The target is a copper-binding protein MbnP-like domain-containing protein from unclassified Flavobacteriales.

Target sequence: MKYFFALFIFFTFFNSCDTEDKIKISLEFRHFIDEENLELNSLIYTNSSQETYSIQRLLYVVSDIKFHCENGETVSLPKYHFVNLDNLDSSILENISLPSFCTSISFTFGFSGAENSSNLYLNESDNFHNLMFWPDIIGGGYHYLKLEGKYYNSNQEEQFYNTHTGSLNGIDYSFDYEFIINETNFSTVYVDLNINNFYNNPIYSFEEYGSGIMQNEAAQQNIFNNLNDVFSIETN

Starting nanobody, numbered sequentially along the chain: QVQLQESGGGLVQAGGSLRLSCVASGRISSDAVLVWFRQAPGKERKFVAAILRGKPYYAESVKGRFTISRDNAKNTVHLQMNSLKPEDTAVYYCHSDGGGPGGDYWGKGTQVTVSS

Predicted structure:
């Protein structure tokens, strides 16, 4: 008769206690035309060239999202964040764990230089590659922006515009931002996009550039020169 | 409003060939990027080939086997697929990006099935 005395060694897997104070925040992208909330498909907005226009589609990417926190800590978010207004859930990134106090947020509109590589995100589940690839023969990598709609030309005729931006001919048209966070108690960082500022200072005309700009260096440079003030932040 | 219509799909044995066509219902700007995508069952759409101003670009998996071409007079884009493999089995979509009225256009797709 074999009597088996099993000494049950209980391996208790203690989850390590979280010894760091952490907060949970959301990052929310909001869209405006100057002081007005974005209303899609309404021919009611006016650019600095006095062209009346609508927004029908807005897709864009930010990358290299970092929170700069006290004690020199940096929290980097992975890969990129793809905003596609055909999917409203894309405007919010929830459950970001931060140290107790963060003093600034930084990010890139688009992808900077060597980080803008063709096929890098081919297999991502958010369909980013299929929607946003930038053809190799005009620079490779990805679109930074697809901003599309209608405008009235100088003859009061409805025309389409397609503000598609990327690294045309290998030129890095990305733009880096850093914003100070002045509040110590907040649950959300709002990243506010004023869409009209893509077309303001310097002046941008839909009629001048025509319906498509993917191969137009002057138009790409004009959009790039406008990028300084398209984003701002708020907290709540 | 431009519509894209693919044709030329079907069942073919490995090593065989197919020629896909995509016809546009209206004028597509010469500045548009014309693209073939494919989607295998249960997977994301993947880039296959593109053509811009007569210059072709290919995914690595199809280089040397597939040829994209454009006939501007007929508003048609073609994909010649040679030396077909079972992993080429997918729905193939025609796409126009960046140069047409109202943004992007997608076709409804055509099935290609490569048997081993």
């Amino acid at each position: 008769m074999k009597y088996f005395f099993a000494l049950f060694i209980f391996f208790t897997f203690f989850n390590s206690c979280d010894t760091e104070d952490k907060i949970k925040i959301s990052l929310e992208f909001r869209h405006f035309i100057d002081e007005e909330n974005l209303e899609l498909n309404s021919l009611i907005y006016t650019n600095s060239s006095q062209e009346t226009y609508s927004i029908q589609r807005l897709l864009y990417v930010v990358s290299d999202i970092k929170f700069h926190c006290e004690n020199g800590e940096t929290v980097s978010l992975p890969k990129y964040h793809f905003v596609n207004l055909d999917n409203l859930d894309s405007s919010i990134l929830e459950n970001i764990s931060l140290p107790s106090f963060c003093t600034s947020i930084s990010f890139t509109f688009g992808f900077s230089g060597a980080e803008n590589s063709s096929n890098l995100y081919l297999n991502e589940s958010d369909n980013f590659h299929n929607l946003m690839f930038w053809p190799d023969i005009i620079g490779g990598g990805y679109h930074y922006l697809k901003l599309e709609g209608k405008y009235y030309n100088s003859n009061q005729e409805e025309q389409f515009y397609n503000t598609h931006t990327g690294s045309l001919n290998g030129i890095d048209y990305s733009f880096d931002y850093e914003f100070i966070i002045n509040e110590t108690n907040f649950s959300t960082v709002y990243v506010d996009l004023n869409i009209n500022n893509f077309y303001n200072n310097p002046i941008y005309s839909f009629e001048e550039y025509g319906s498509g700009i993917m191969q137009n260096e002057a138009a790409q440079q004009n959009i790039f020169n406008n990028l300084n003030d398209v984003f701002s932040i708020e907290t709540n | 409003q431009v519509q894209l219509q693919e044709s030329g799909g079907g069942l073919v044995q490995a090593g065989g060939s197919l020629r896909l066509s995509c016809v546009a219902s209206g004028r597509i700007s010469s500045d548009a990027v014309l693209v073939w995508f494919r989607q295998a069952p249960g997977k994301e759409r993947k880039f296959v080939a593109a053509i811009l101003r007569g210059k072709p670009y290919y995914a690595e998996s199809v280089k040397g086997r597939f040829t994209i071409s454009r006939d501007n007079a007929k508003n048609t884009v073609h994909l010649q697929m040679n030396s077909l493999k079972p992993e080429d089995t997918a729905v193939y979509y025609c796409h126009s990006d960046g140069g047409g009225p109202g943004g992007d256009y997608w076709g409804k797709g055509t099935q290609v099935t490569v048997s081993s």

All structures here are predicted, and every outcome is computed from them rather than measured.

## Mutant 1

What does Asp31 to Phe, in the binder's CDR1, do?

Result: It is expected to hurt, so the starting design remains the current lead. Asp31 hydrogen-bonds to target Gln215, and losing its polar side chain may be why the mutant cannot be placed reliably.

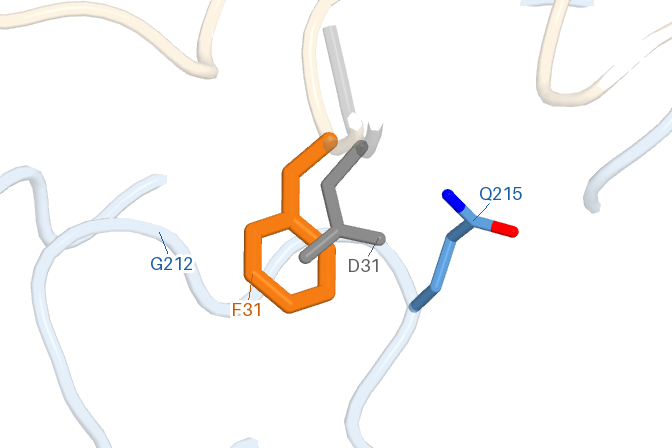
Asp31 to Phe near target Gly212 and Gln215, with the old side chain gray, the new one orange and target residues blue. Each close-up shows one of several predicted models, with close polar atoms joined by dashes; a bond that most other predictions lack is treated as absent in the text.

## Mutant 2

How do Tyr57 to Ser in CDR2 and Gly100 to Asp in CDR3 fare together?

Result: The mutant greatly outperforms the start in silico and becomes the current lead. Ser57 gives up tyrosine's packing and hydrogen bond with target Asp136. Where Gly100 offered only a backbone bond to target Asn162, Asp100 hydrogen-bonds to target Asn162 and Ser211 and rests against Phe160. Binder Gly99 gains a backbone bond to target Asn162, while binder Asp31 loses a bond to target Gln215. Either mutation could contribute.

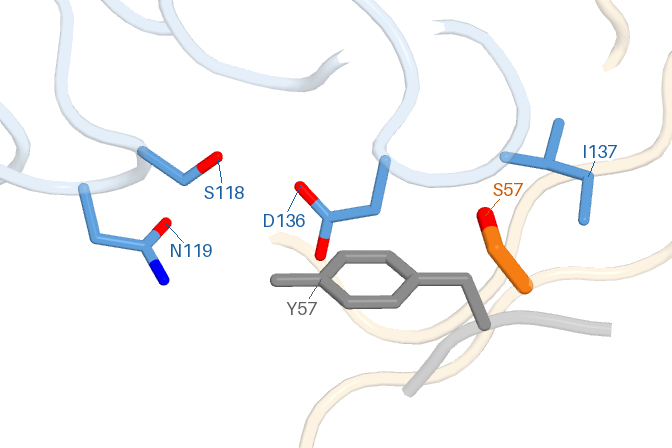
Tyr57 to Ser near target Asp136 and Ile137.

## Mutant 3

What follows from Asp100 to Gln and Pro101 to Phe in CDR3?

Result: The mutant is far less likely to bind, by the model. Both original residues lie against target Phe160, and Asp100 adds hydrogen bonds. No dependable pose emerges to show which replacement is responsible.

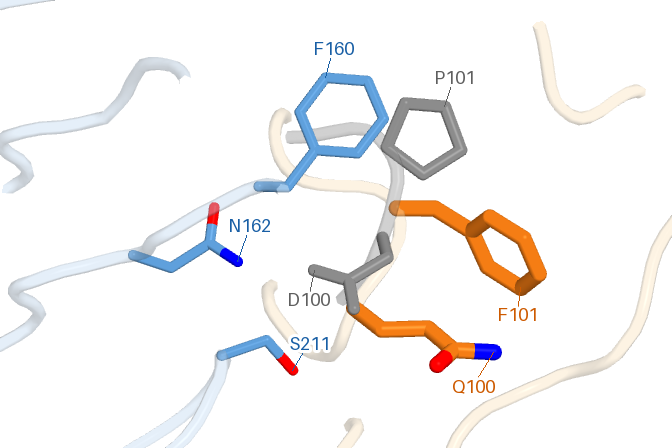
Asp100 to Gln and Pro101 to Phe near target Phe160, Asn162 and Ser211.

## Mutant 4

What about Asp100 to Ala alone?

Result: It underperforms the current lead in silico. Alanine only grazes target Asn162, losing aspartate's hydrogen bonds and packing, and binder Gly99's backbone bond also disappears. This suggests that the aspartate side chain helps anchor CDR3.

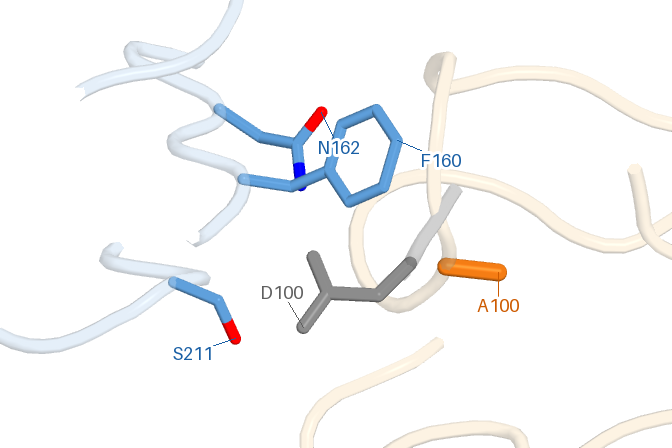
Asp100 to Ala near target Phe160, Asn162 and Ser211.

## Mutant 5

Do Leu52 to Phe in CDR2 and Asp97 to Glu in CDR3 help or hurt?

Result: Together they are expected to hurt. Phe52 keeps leucine's contact with target Gln215 but loses Ile138. Glu97 retains the salt bridge to target Lys146 and reaches Phe133, while binder Asp100 loses its bond to target Asn162. Either larger side chain may disturb the fit.

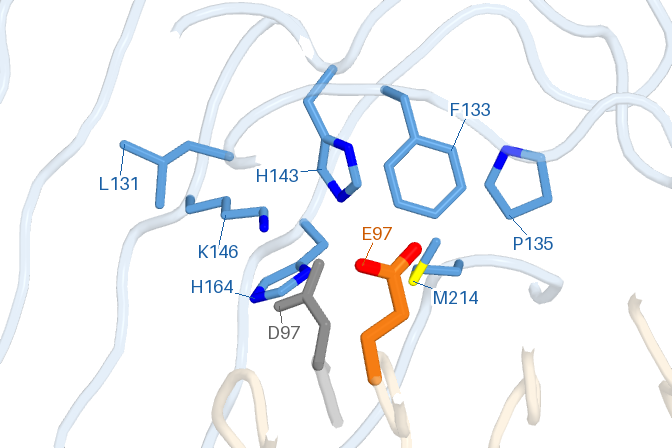
Asp97 to Glu near target Phe133 and Lys146.

## Mutant 6

What happens when Asp31 to Phe accompanies Arg53 to Gly in CDR2?

Result: The mutant is more likely to bind, by the model, and becomes the current lead. Phe31 covers target Ser211 and Gly212, where Asp31 met only Gly212. Binder position 53 just brushes target Gln215 before and after. Unlike in Mutant 1, Asp31 has no hydrogen bond left to lose, which may explain the reversal, though Gly53 could also matter.

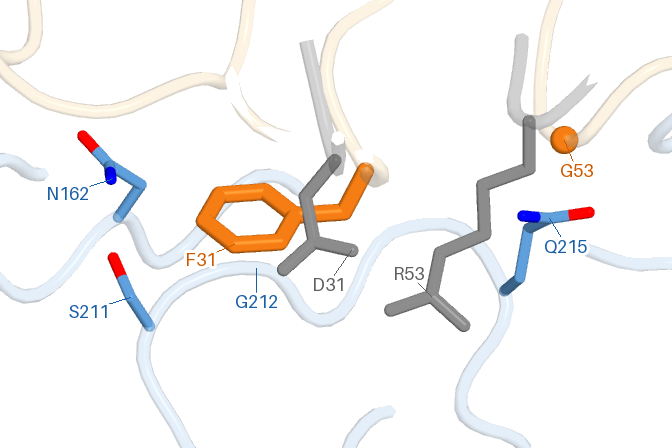
Asp31 to Phe and Arg53 to Gly near target Ser211, Gly212 and Gln215.

## Mutant 7

How do Pro56 to Leu in CDR2 and Gly98 to Ile in CDR3 fare?

Result: The pair underperforms badly in silico. Binder position 56 stays peripheral. Ile98 presses against target Asn162, His164 and Met214, which glycine hardly touched, but binder Phe31 and Phe47 lose target Ser211 and Phe133, respectively. Added bulk may displace other contacts.

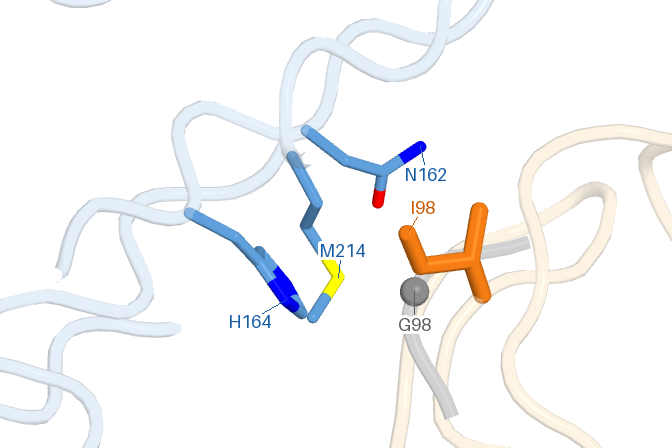
Gly98 to Ile near target Asn162, His164 and Met214.

## Mutant 8

What do Leu52 to Arg in CDR2 and Gly102 to Leu in CDR3 do?

Result: Binding becomes far less likely, by the model, and the pose is uncertain. Leu52 sits against target Ile137, Ile138 and Gln215, a largely nonpolar patch that may disfavor a charge. Gly102 makes little contact, but leucine there could restrict the loop.

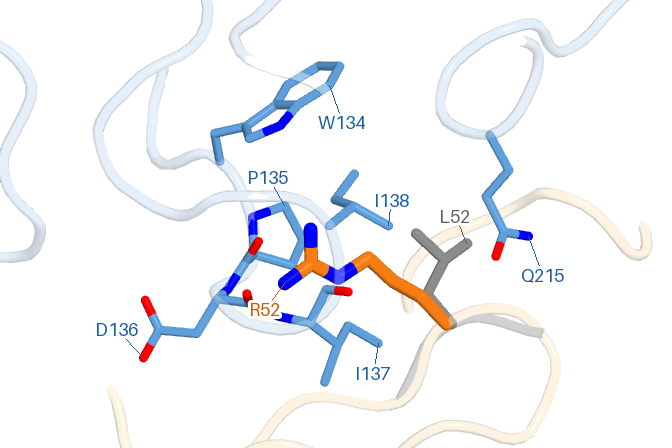
Leu52 to Arg, overlaid on the earlier design's pose, near target Ile137, Ile138 and Gln215.

## Mutant 9

What if Ser57 to Tyr in CDR2 is paired with Gly99 to Glu in CDR3?

Result: This is expected to hurt greatly, and no trustworthy pose is found. Ser57 only skims target Asp136 and Ile137, whereas Gly99's backbone bonds to target Asn162. Glutamate may disrupt that close approach, but its effect cannot be separated from tyrosine's.

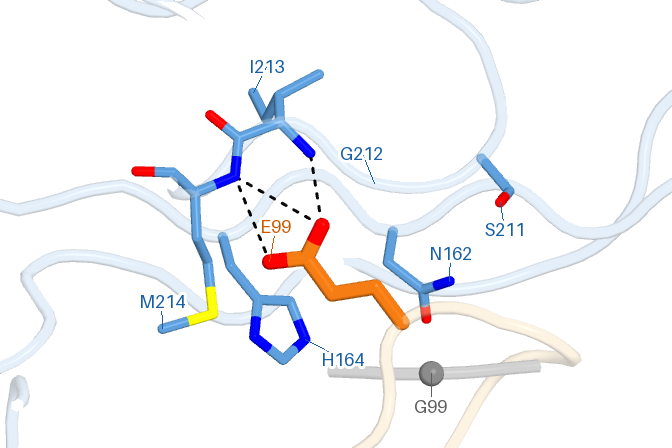
Gly99 to Glu near target Asn162, His164 and Ser211.

## Mutant 10

What is the effect of Val33 to Leu in CDR1?

Result: The mutant outperforms the current lead in silico and replaces it. Leucine keeps valine's contacts with target Pro135 and Met214 and adds Phe133. Its longer reach probably fills this hydrophobic patch better, although binder Lys55 loses contact with target Ile137.

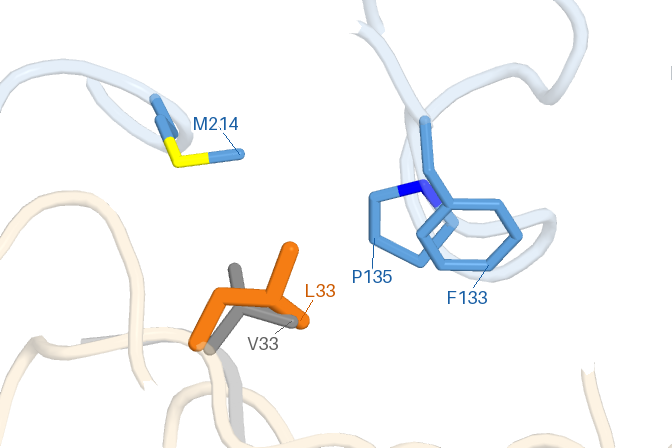
Val33 to Leu near target Phe133, Pro135 and Met214.

## Mutant 11

How does Asp100 to Glu in CDR3 compare?

Result: It is less likely to bind, by the model. Glutamate still contacts target Phe160 and bonds to Ser211, but loses the bond to Asn162. With charge unchanged, side-chain length appears to matter.

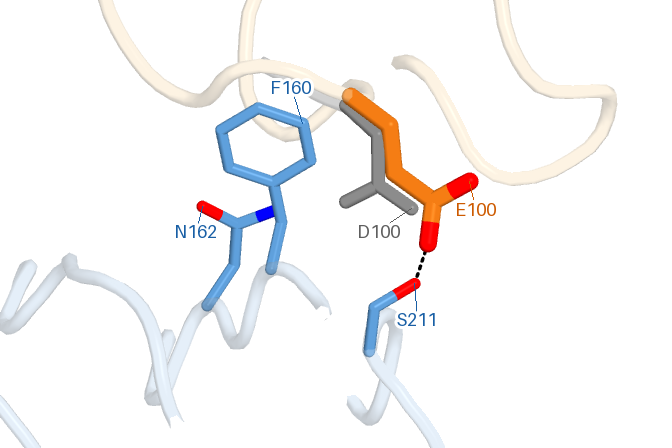
Asp100 to Glu near target Phe160, Asn162 and Ser211.

## Mutant 12

What comes of Leu33 to Ile in CDR1 with Asp97 to Glu in CDR3?

Result: The mutant underperforms by a wide margin in silico. Ile33, branched near the backbone like valine, misses target Phe133. Glu97 keeps its bridge to target Lys146 and adds His143 and His164 contacts, but binder Phe31 and Asp100 lose their packing. The losses seem to outweigh the gains, whichever mutation causes them.

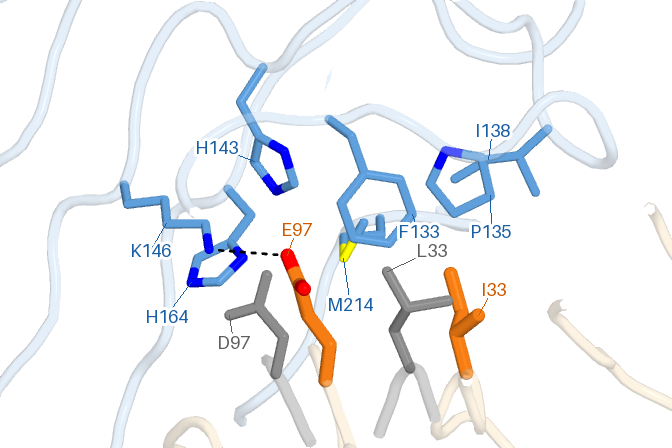
Asp97 to Glu and Leu33 to Ile near target Phe133, His143, Lys146 and His164.

## Mutant 13

Does Asp104 to Val in CDR3 help or hurt?

Result: It is expected to hurt severely. Valine touches target Arg57 and Leu131 but cannot form aspartate's salt bridges to target Arg57 and Lys146, the likely cause. Binder Phe31, Leu33 and Lys46 also lose contacts.

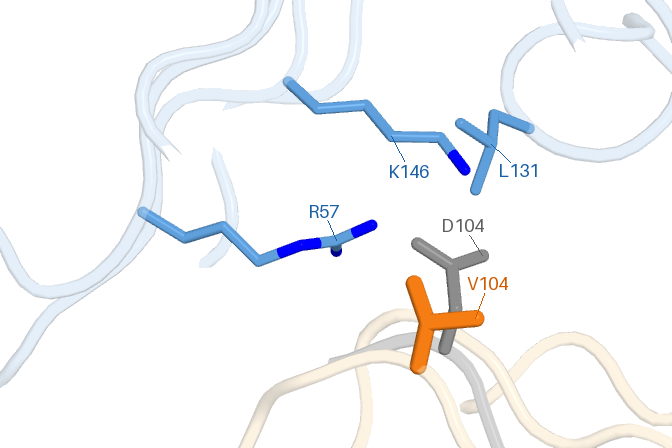
Asp104 to Val near target Arg57, Leu131 and Lys146.

## Mutant 14

How does Leu52 to Phe in CDR2 fare with Gly98 to Leu in CDR3?

Result: The mutant is much less likely to bind, by the model. Phe52 meets the same target residues as leucine, and Leu98 gains no packing. Binder Phe31 loses target Ser211 and Gly212, and binder Leu33 loses target Met214, so bulk at either mutated site may shift CDR1.

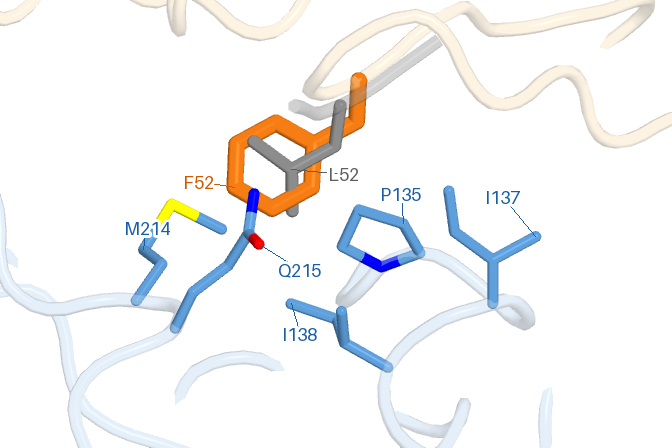
Leu52 to Phe near target Ile138, Met214 and Gln215.

## What this target wants

The best design is Mutant 10, which far outperforms the start in silico. It carries Asp31 to Phe, Val33 to Leu, Arg53 to Gly, Tyr57 to Ser and Gly100 to Asp.

Final sequence: QVQLQESGGGLVQAGGSLRLSCVASGRISSFALLVWFRQAPGKERKFVAAILGGKPSYAESVKGRFTISRDNAKNTVHLQMNSLKPEDTAVYYCHSDGGDPGGDYWGKGTQVTVSS

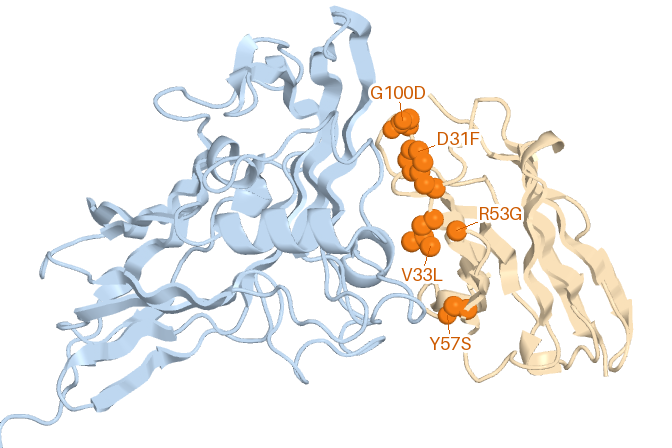
The final complex, with the target pale blue, the binder pale orange and side chains that differ from the start as orange spheres.

The predictions favor short acidic side chains in CDR3: Asp104 for target Arg57 and Lys146, and Asp100 for target Asn162 and Ser211. Binder Asp97 also pairs with target Lys146. They favor hydrophobic Leu33 against target Phe133, Pro135 and Met214, with binder Val35, Phe37 and Phe47 also gathered around target Phe133. Less certainly, paired mutations support binder Leu52 against target Ile138 and, alongside Gly53, binder Phe31 over target Ser211 and Gly212.

The predictions disfavor shortening or lengthening binder Asp100 and removing Asp104's charge. Enlarging Leu52, Asp97, Pro101 or the glycines at 98, 99 and 102 also looks unfavorable, though each is tested only alongside another mutation.